Interviewer: The target is 5-carboxymethyl-2-hydroxymuconate isomerase from Legionellaceae.

Target sequence: MPHLILECSQDIHAHIDFKALFRIFHELLAEQLPTQITNCKSRVIVFDQTYAGSQCASYTHLHLTIKIMPGRAAALKQTITQQILRLLDETIKKLAVKHATISVEMIDLADNYVKLNG

Starting nanobody, numbered sequentially along the chain: QVQLQESGGGLVQPGGSLRLSCTASESNIKIIYMGWYRQISGKERELVARIHYYLVGDDYSDSVKGRFTITRDNTKNTVYLQMNSLKRGDTAVYYCNAFLIYNNEFQDIWGQGTQVTVSS

Here is the predicted structure of the unmutated complex.
């Protein structure tokens, strides 16, 4: 039941092929968790107002939240998040942005998580 | 290990065309970007063209824009470089490069190089 939510600043969103990016994320999760790829669902949220620390200047931001069923070891989650972080970093490097923050977290879905089969 | 198999180099007259091909050897790879660099004799290796699989648009050096076209065949993990209107200054060794994930590890892989010679 992985849910992937990518928050992406407006300055870069037009440069990213999100469907291709989500496809590779789903493939990595299916192989490494593991899970069935049909369980993975992704979406991007594009935002245009940012503030970082004590600065007023806009920043390039990418933050990926991955929500999974509980029960995976912390070391496995760390390995997967680090691999995805590197993939995002290598992608953004090609855009030559000056100040980018990239972060990835994997969190467990709540015990009360339910879904209707789609 | 993943290897890159290059083909399509050779000797051509100015104004002619060549098509380079590069195929990654494994079927269970996840390509991040793949493309071509060249090394002109006496110069550093430079980017020619590259497909980044997760970005919109392909990269081209200014010296080849409008003359070279990079394409991919995802069913074969293959990229092609169509080189038209070749000039003597395009004479170089052309190297395929791929950055990819294989066996859950990132790998930066280079081909052996193929010579392209433009002369009359």
């Amino acid at each position: 039941m992985p849910h992937l939510i990518l928050e992406c600043s407006q300055d870069i969103h037009a440069h990213i092929d999100f469907k291709a990016l989500f496809r590779i994320f789903h493939e990595l999760l299916a192989e490494q968790l593991p899970t069935q790829i049909t369980n993975c669902k992704s979406r991007v949220i594009v935002f245009d107002q940012t503030y970082a620390g004590s600065q007023c200047a806009s920043y390039t931001h990418l933050h990926l939240t991955i929500k999974i069923m509980p029960g995976r070891a912390a070391a496995l989650k760390q390995t997967i998040t680090q691999q995805i972080l590197r993939l995002l970093d290598e992608t953004i490097k090609k855009l030559a942005v000056k100040h980018a923050t990239i972060s990835v977290e994997m969190i467990d879905l709540a015990d009360n998580y339910v879904k209707l089969n789609g | 290990q993943v290897q890159l198999q290059e083909s399509g180099g050779g000797l051509v007259q100015p104004g002619g065309s060549l098509r380079l091909s590069c195929t990654a050897s494994e079927s269970n790879i996840k390509i991040i970007y793949m493309g071509w660099y060249r090394q002109i004799s006496g110069k550093e290796r430079e980017l020619v063209a590259r497909i980044h699989y997760y970005l919109v648009g392909d990269d081209y050096s200014d010296s080849v824009k409008g003359r070279f076209t990079i394409t991919r065949d995802n069913t074969k993990n293959t990229v092609y470089l169509q080189m038209n209107s070749l000039k003597r200054g395009d004479t170089a060794v052309y190297y395929c490069n791929a950055f990819l994930i294989y066996n859950n590890e990132f790998q930066d892989i280079w081909g052996q190089g193929t010579q392209v010679t433009v002369s009359s």

Designer: All structures and binding outcomes here are computed predictions, not measurements.

Interviewer: The first round is Tyr54Phe in the binder's CDR2. The tyrosine rests against the target's Ala20, Leu21 and Ile24, with a backbone hydrogen bond to Asp17. What happens?

Designer: Predicted binding is stronger, and this becomes the reference. Phenylalanine keeps those contacts and adds the target's Leu87. Such a greasy patch probably suits a ring without a hydroxyl.

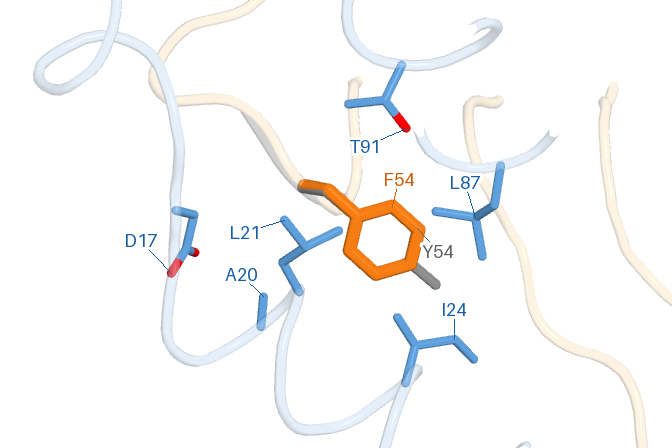
Tyr54Phe near target Asp17, Ala20, Leu21, Ile24 and Leu87, with the old side chain gray, the new one orange and target residues blue. Only one of the repeated predictions is pictured each time, with dashes for its possible hydrogen bonds; a bond that most other predictions lack is treated as absent in the text.

Interviewer: Next is Phe99Leu in CDR3, where the ring lies against target Glu90.

Designer: It scores level with the reference, so Phe99 stays. Leucine makes the same contact, suggesting that an aromatic ring isn't essential.

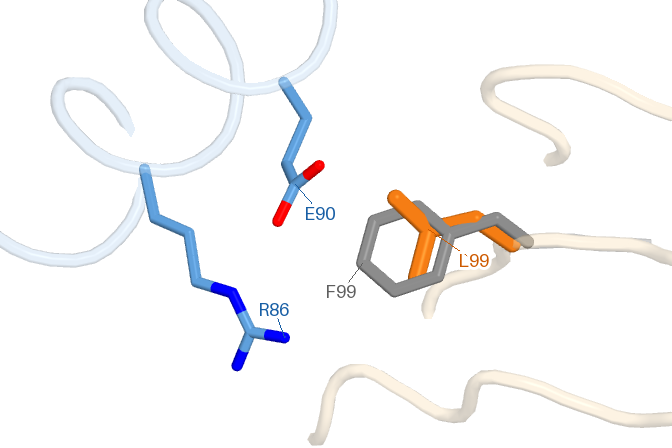
Phe99Leu with target Arg86 and Glu90.

Interviewer: What about Arg50Gln? This CDR2 arginine touches the target's Lys94.

Designer: It is predicted to strengthen binding and is carried forward. Glutamine hydrogen-bonds to Lys94, and binder His52 gains a hydrogen bond to the backbone of target Glu90. Removing the repulsion between two positive charges is the likely benefit.

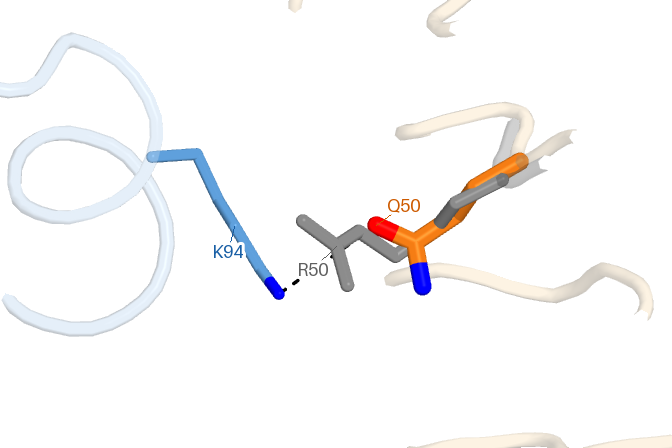
Arg50Gln with target Lys94.

Interviewer: Now Val56Ile + Phe99Leu + Phe106Leu. On the target, Val56 meets His15 and Asp17, Phe99 meets Glu90, and CDR3's Phe106 meets Gln83 and Arg86.

Designer: That scores below the reference. Ile56 adds target Ile16 and Leu99 keeps Glu90, but Leu106 only grazes Arg86 and Glu90. Phe99Leu was neutral earlier, so I suspect the lost ring at 106, though it isn't isolated.

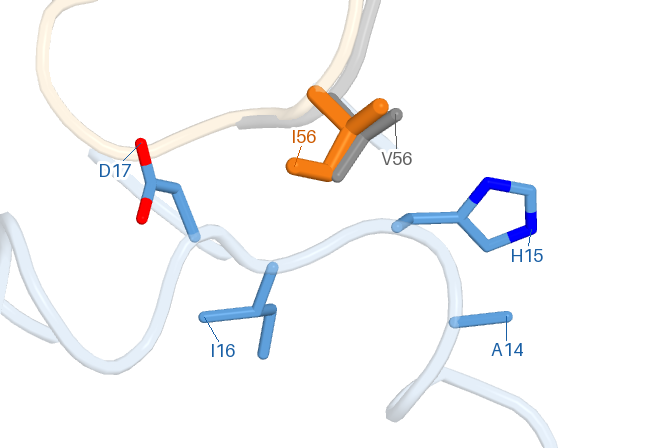
Val56Ile with target Ala14, His15, Ile16 and Asp17.

Interviewer: And Leu55Tyr? That CDR2 leucine nestles among the target's Ile16, Thr91, Lys94 and Leu95.

Designer: Predicted binding is much weaker. Tyrosine reaches His15 but loses Ile16 and Thr91, while binder Phe54 loses target Leu87. The ring seems too bulky for the leucine's niche.

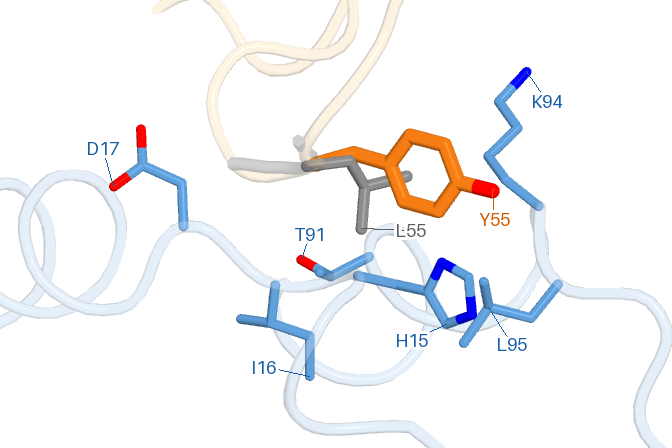
Leu55Tyr with target His15, Ile16, Thr91, Lys94 and Leu95.

Interviewer: Phe106Asp replaces the ring lying against target Gln83 and Arg86 with an acid.

Designer: The result is a far poorer predicted binder. Aspartate forms a salt bridge with Arg86, but that apparently cannot replace the packing of a broad ring.

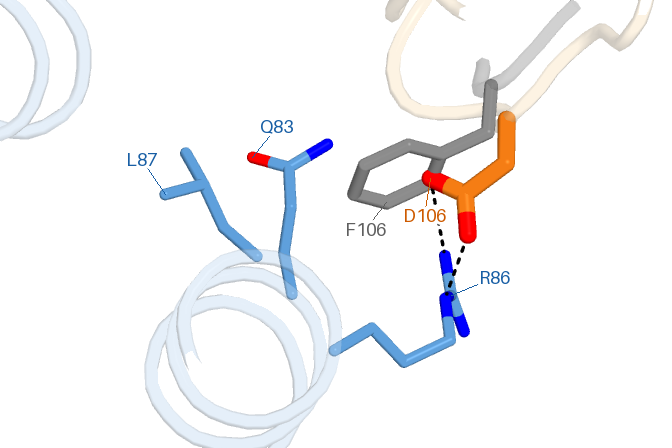
Phe106Asp with target Gln83, Arg86 and Leu87.

Interviewer: What does Gly57Glu do? This CDR2 glycine has no stable contact with the target.

Designer: Predicted binding is essentially unchanged, and glycine stays. The glutamate finds no lasting partner either.

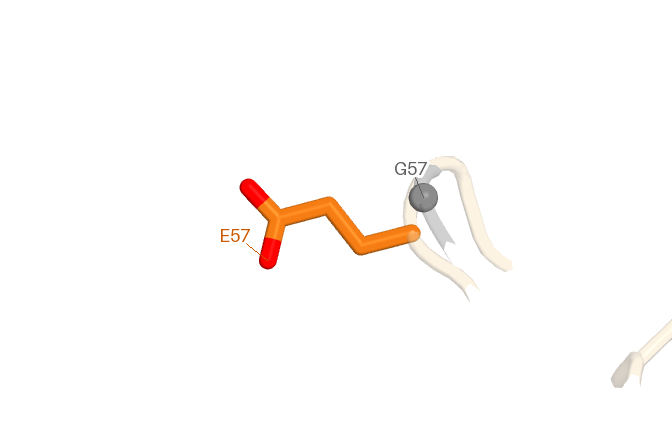
Gly57Glu, with no target residue close enough to draw.

Interviewer: Then Tyr33Asn + His52Tyr + Phe106Gln. CDR1's Tyr33 touches target Lys94. His52 touches Thr91 and Lys94 and bonds to Glu90's backbone, while Phe106 covers Gln83 and Arg86.

Designer: By the model, this is much less likely to bind. Asn33 hydrogen-bonds to target Lys94, but binder Gln50 no longer does. Tyr52 keeps only Lys94, and Gln106 merely brushes the target. These losses probably add up.

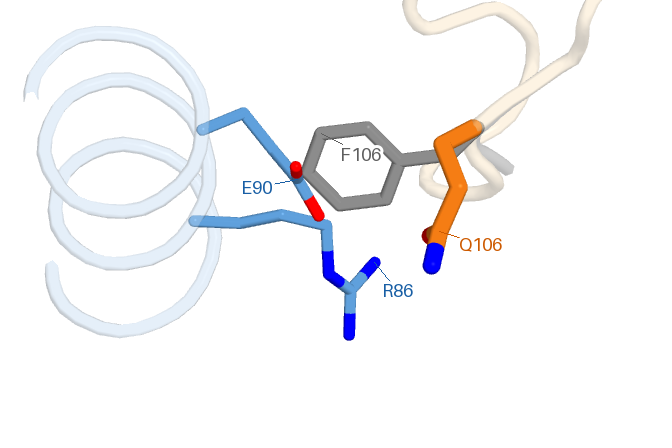
Phe106Gln with target Arg86 and Glu90, the old binder laid onto the new pose.

Interviewer: How about His52Lys + Leu55Arg + Phe106Ile? His52 and Leu55 both lean on the target's Thr91 and Lys94, and Phe106 on Gln83 and Arg86.

Designer: It scores far below the reference. The complex is too uncertain to read contacts from. Two positive charges near target Lys94 could be unfavorable, but that is conjecture.

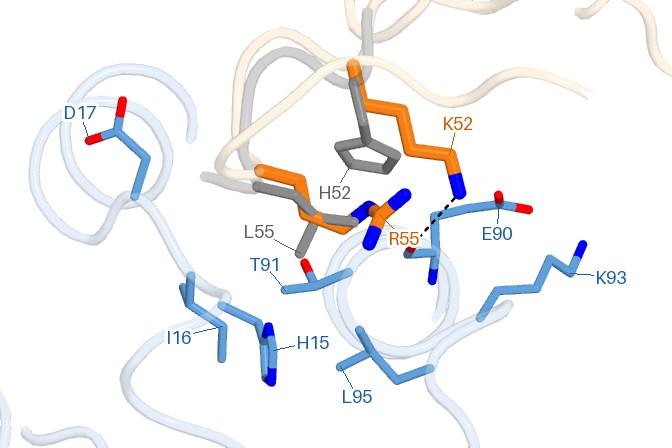
Leu55Arg and His52Lys with target His15, Ile16, Glu90, Thr91 and Leu95.

Interviewer: Next, Gln50Glu, where the glutamine hydrogen-bonds to target Lys94.

Designer: Predicted binding is about the same, so Gln50 remains. Glutamate makes a salt bridge with Lys94. Shedding the arginine seems to matter more than which polar partner replaces it.

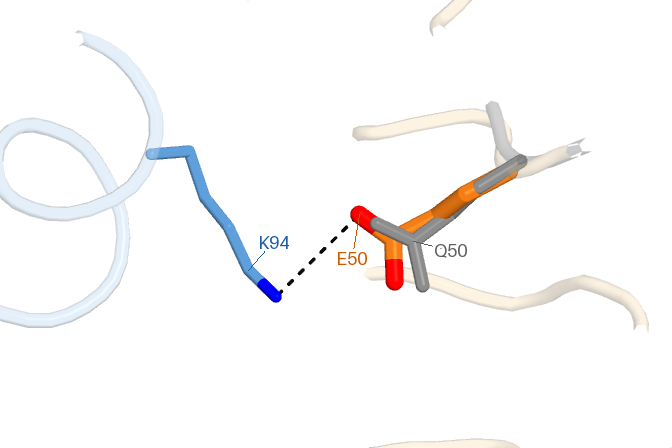
Gln50Glu with target Lys94.

Interviewer: Now Tyr53Lys + Phe54Met + Phe99Lys. CDR2's Tyr53 skims target Asp17 and Ala20, Phe54 fills the greasy patch around Leu21, and Phe99 touches Glu90.

Designer: Together they are predicted to weaken binding greatly. Lys53 reaches target Ile24 and Lys99 pairs with Glu90, but Met54 loses Ala20 and Leu87, and binder His52 loses its hydrogen bond. Thinner packing at 54 may contribute.

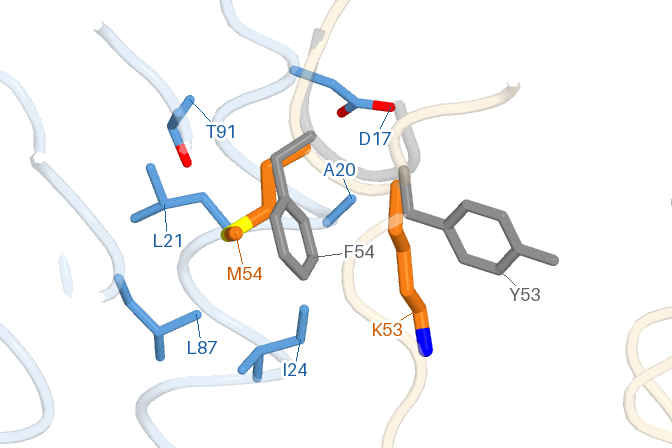
Phe54Met and Tyr53Lys with target Asp17, Ala20, Leu21, Ile24 and Leu87.

Interviewer: And Phe54Asn + Leu55Ile + Phe106Ile? The first two cover the target's hydrophobic residues, including Ile16, Leu21 and Leu95, and Phe106 meets Gln83 and Arg86.

Designer: Predicted binding is far weaker. Asn54 hydrogen-bonds to target Thr91 but gives up Ala20, Ile24 and Leu87, and Ile55 loses Ile16 and Thr91. Ile106 keeps its contacts and adds Leu87, so the CDR2 mutations look the likelier cause.

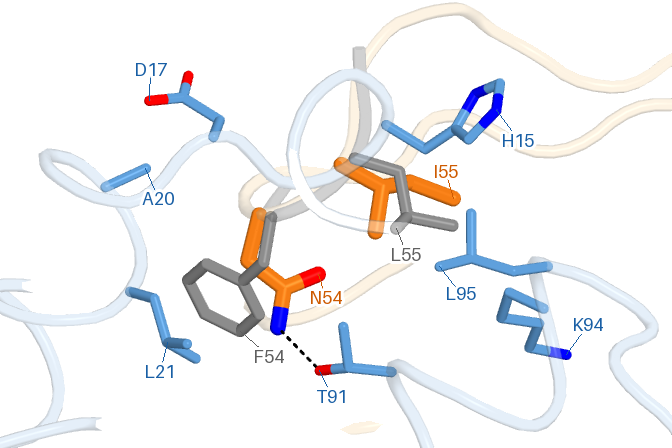
Phe54Asn and Leu55Ile with target Asp17, Ala20, Leu21, Thr91, Lys94 and Leu95.

Interviewer: Phe106Trp puts a larger ring where phenylalanine meets target Gln83 and Arg86.

Designer: It scores on a par with the reference, which keeps Phe106. Tryptophan holds both contacts and adds Leu87. Either aromatic seems to supply enough surface.

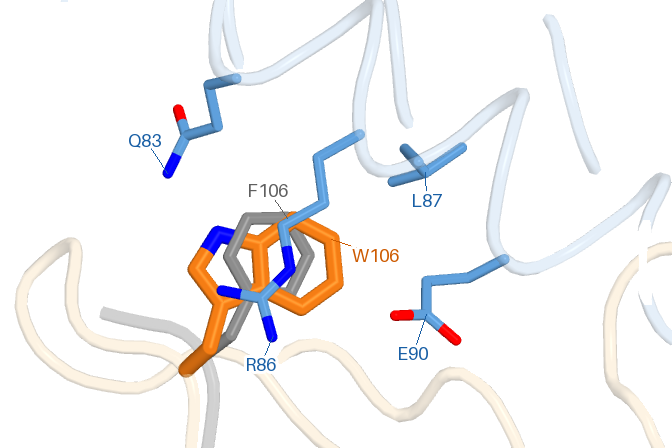
Phe106Trp with target Gln83, Arg86, Leu87 and Glu90.

Interviewer: What of Phe99Val + Asn104Glu + Phe106Arg, all in CDR3? Phe99 touches target Glu90, Asn104 grazes Gln32 and Gln83, and Phe106 covers Gln83 and Arg86.

Designer: This is a poorer predicted binder. Glu104 hydrogen-bonds to target Gln83, and Arg106 pairs with Glu90 but sits near the positive Lys93. Val99 hardly reaches Glu90, and binder Lys30 loses its salt bridge to target Glu31. The new polar contacts apparently don't offset the losses.

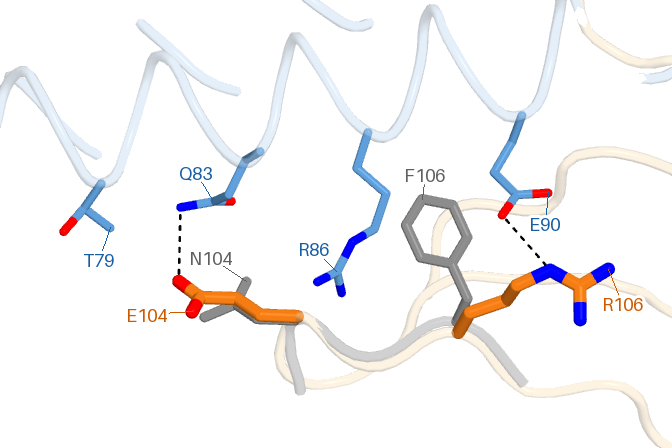
Phe106Arg and Asn104Glu with target Gln83, Arg86 and Glu90, the old binder laid onto the new pose.

Interviewer: Then Gln50Glu + Tyr53Arg + Gly57Glu. Gln50 bonds to target Lys94, Tyr53 skims Asp17 and Ala20, and Gly57 has no steady partner.

Designer: Predicted binding is stronger, and all three enter the reference. Glu50 pairs with target Lys94, Arg53 lies against Ile24, and Glu57 stays free. Binder Tyr33 also gains a hydrogen bond to target Glu90. Both glutamates were neutral alone, which points toward Arg53, though the combination may be needed.

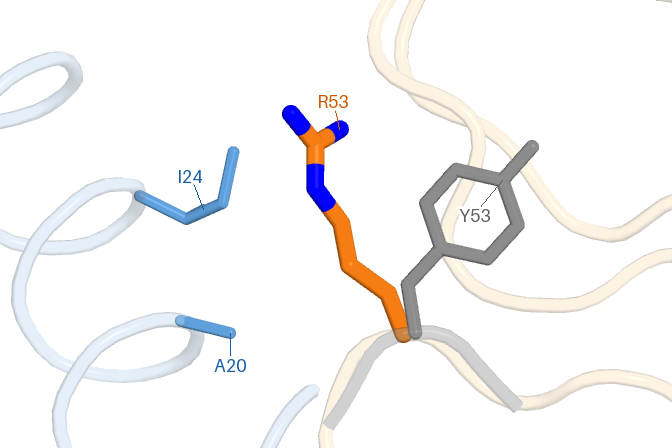
Tyr53Arg with target Ala20 and Ile24.

Interviewer: Next is Glu50Gly + Arg53Thr + Phe99Ser. These residues contact the target at Lys94, at Ile24, and at Arg86 and Glu90, respectively.

Designer: The model makes this much less likely to bind. Gly50 loses the salt bridge, and Thr53 and Ser99 make only glancing contacts. Binder Tyr33 and His52 both lose their hydrogen bonds to target Glu90. The smaller residues probably can't span the gap.

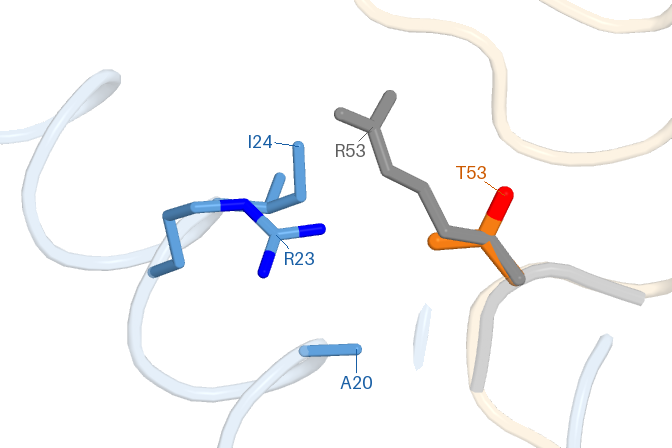
Arg53Thr with target Ala20, Arg23 and Ile24.

Interviewer: And Tyr33Trp + Phe54Leu + Ile101Phe? Tyr33 bonds to target Glu90 and touches Lys94, Phe54 spans the greasy patch out to Thr91, and CDR3's Ile101 meets Leu28 and Leu87.

Designer: It is predicted to weaken binding. On the target, Trp33 loses Glu90, Leu54 loses Thr91, and Phe101 trades Leu87 for Gln83. Shape seems to matter beyond hydrophobicity, though no single mutation can be blamed.

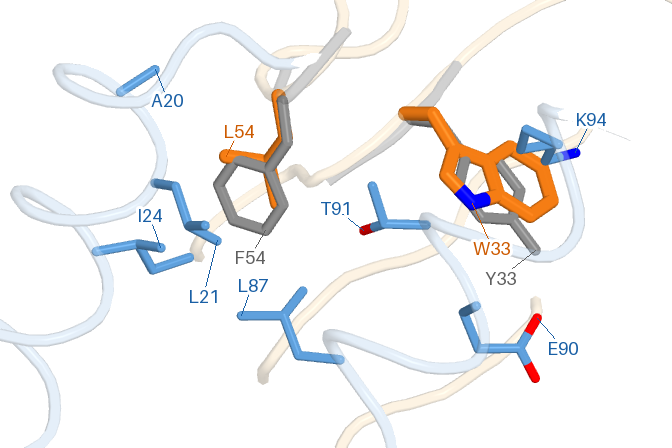
Phe54Leu and Tyr33Trp with target Leu21, Ile24, Leu87, Glu90, Thr91 and Lys94.

Interviewer: How does Phe99Tyr + Asn104Ser + Phe106Trp fare? Phe99 touches target Arg86 and Glu90, Asn104 touches Gln32 and bonds through the backbone to Gln83, and Phe106 covers Gln83, Arg86 and Leu87.

Designer: It scores below the reference. Tyr99 hydrogen-bonds to target Arg86 and Glu90, but binder Tyr33 loses its bond to Glu90. Ser104 scarcely reaches Gln83, and Trp106 shifts from Gln83 toward Glu90. Tryptophan was tolerated earlier, so the other mutations or their combination may be responsible.

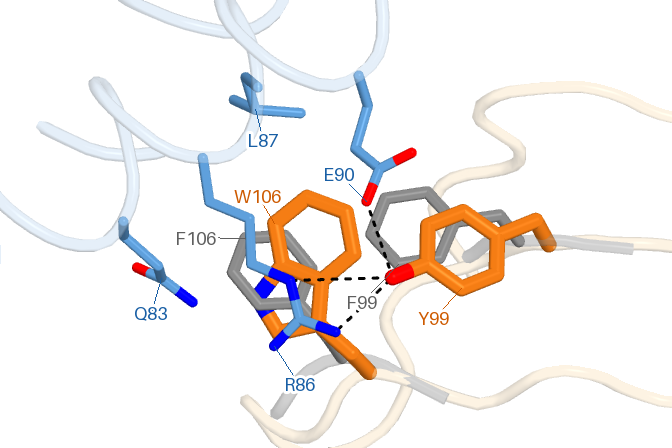
Phe106Trp and Phe99Tyr with target Gln83, Arg86, Leu87 and Glu90.

Interviewer: Which design comes out best overall?

Designer: The one carrying Arg50Glu + Tyr53Arg + Tyr54Phe + Gly57Glu, all in CDR2. Its predicted binding is far stronger than the starting nanobody's, and its interface is modelled confidently.

Final sequence: QVQLQESGGGLVQPGGSLRLSCTASESNIKIIYMGWYRQISGKERELVAEIHRFLVEDDYSDSVKGRFTITRDNTKNTVYLQMNSLKRGDTAVYYCNAFLIYNNEFQDIWGQGTQVTVSS

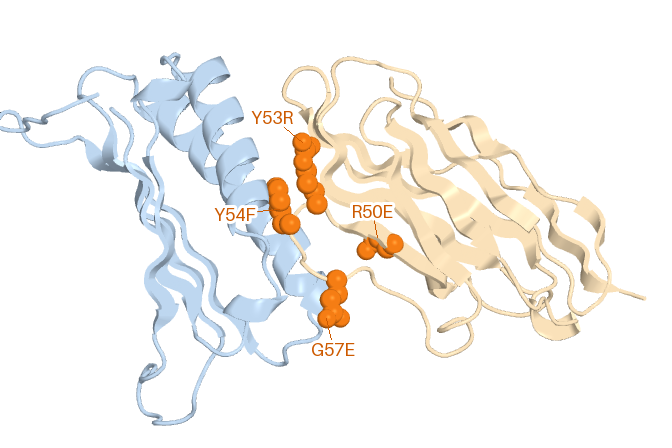
The whole final complex, with the target pale blue, the binder pale orange and side chains that differ from the start as orange spheres.

Interviewer: So what does this target want from a binder?

Designer: The predictions favor a hydrophobic center in CDR2: Phe54 against the target's Ala20, Leu21, Ile24 and Leu87, and Leu55 beside Thr91, Lys94 and Leu95. Binder positions 54 and 56 also make backbone hydrogen bonds to target Asp17 and His15. In CDR3, they favor an aromatic at 106 over target Gln83 and Arg86, while 99 accepts phenylalanine or leucine.

Around that center, they favor glutamine or glutamate at 50 facing target Lys94, and possibly arginine at 53 reaching Ile24. The best design also keeps Tyr33 and His52 bonded to target Glu90, and Lys30 paired with Glu31. They disfavor arginine at 50, a bulky ring at 55, and giving up the ring at 106 for a salt bridge.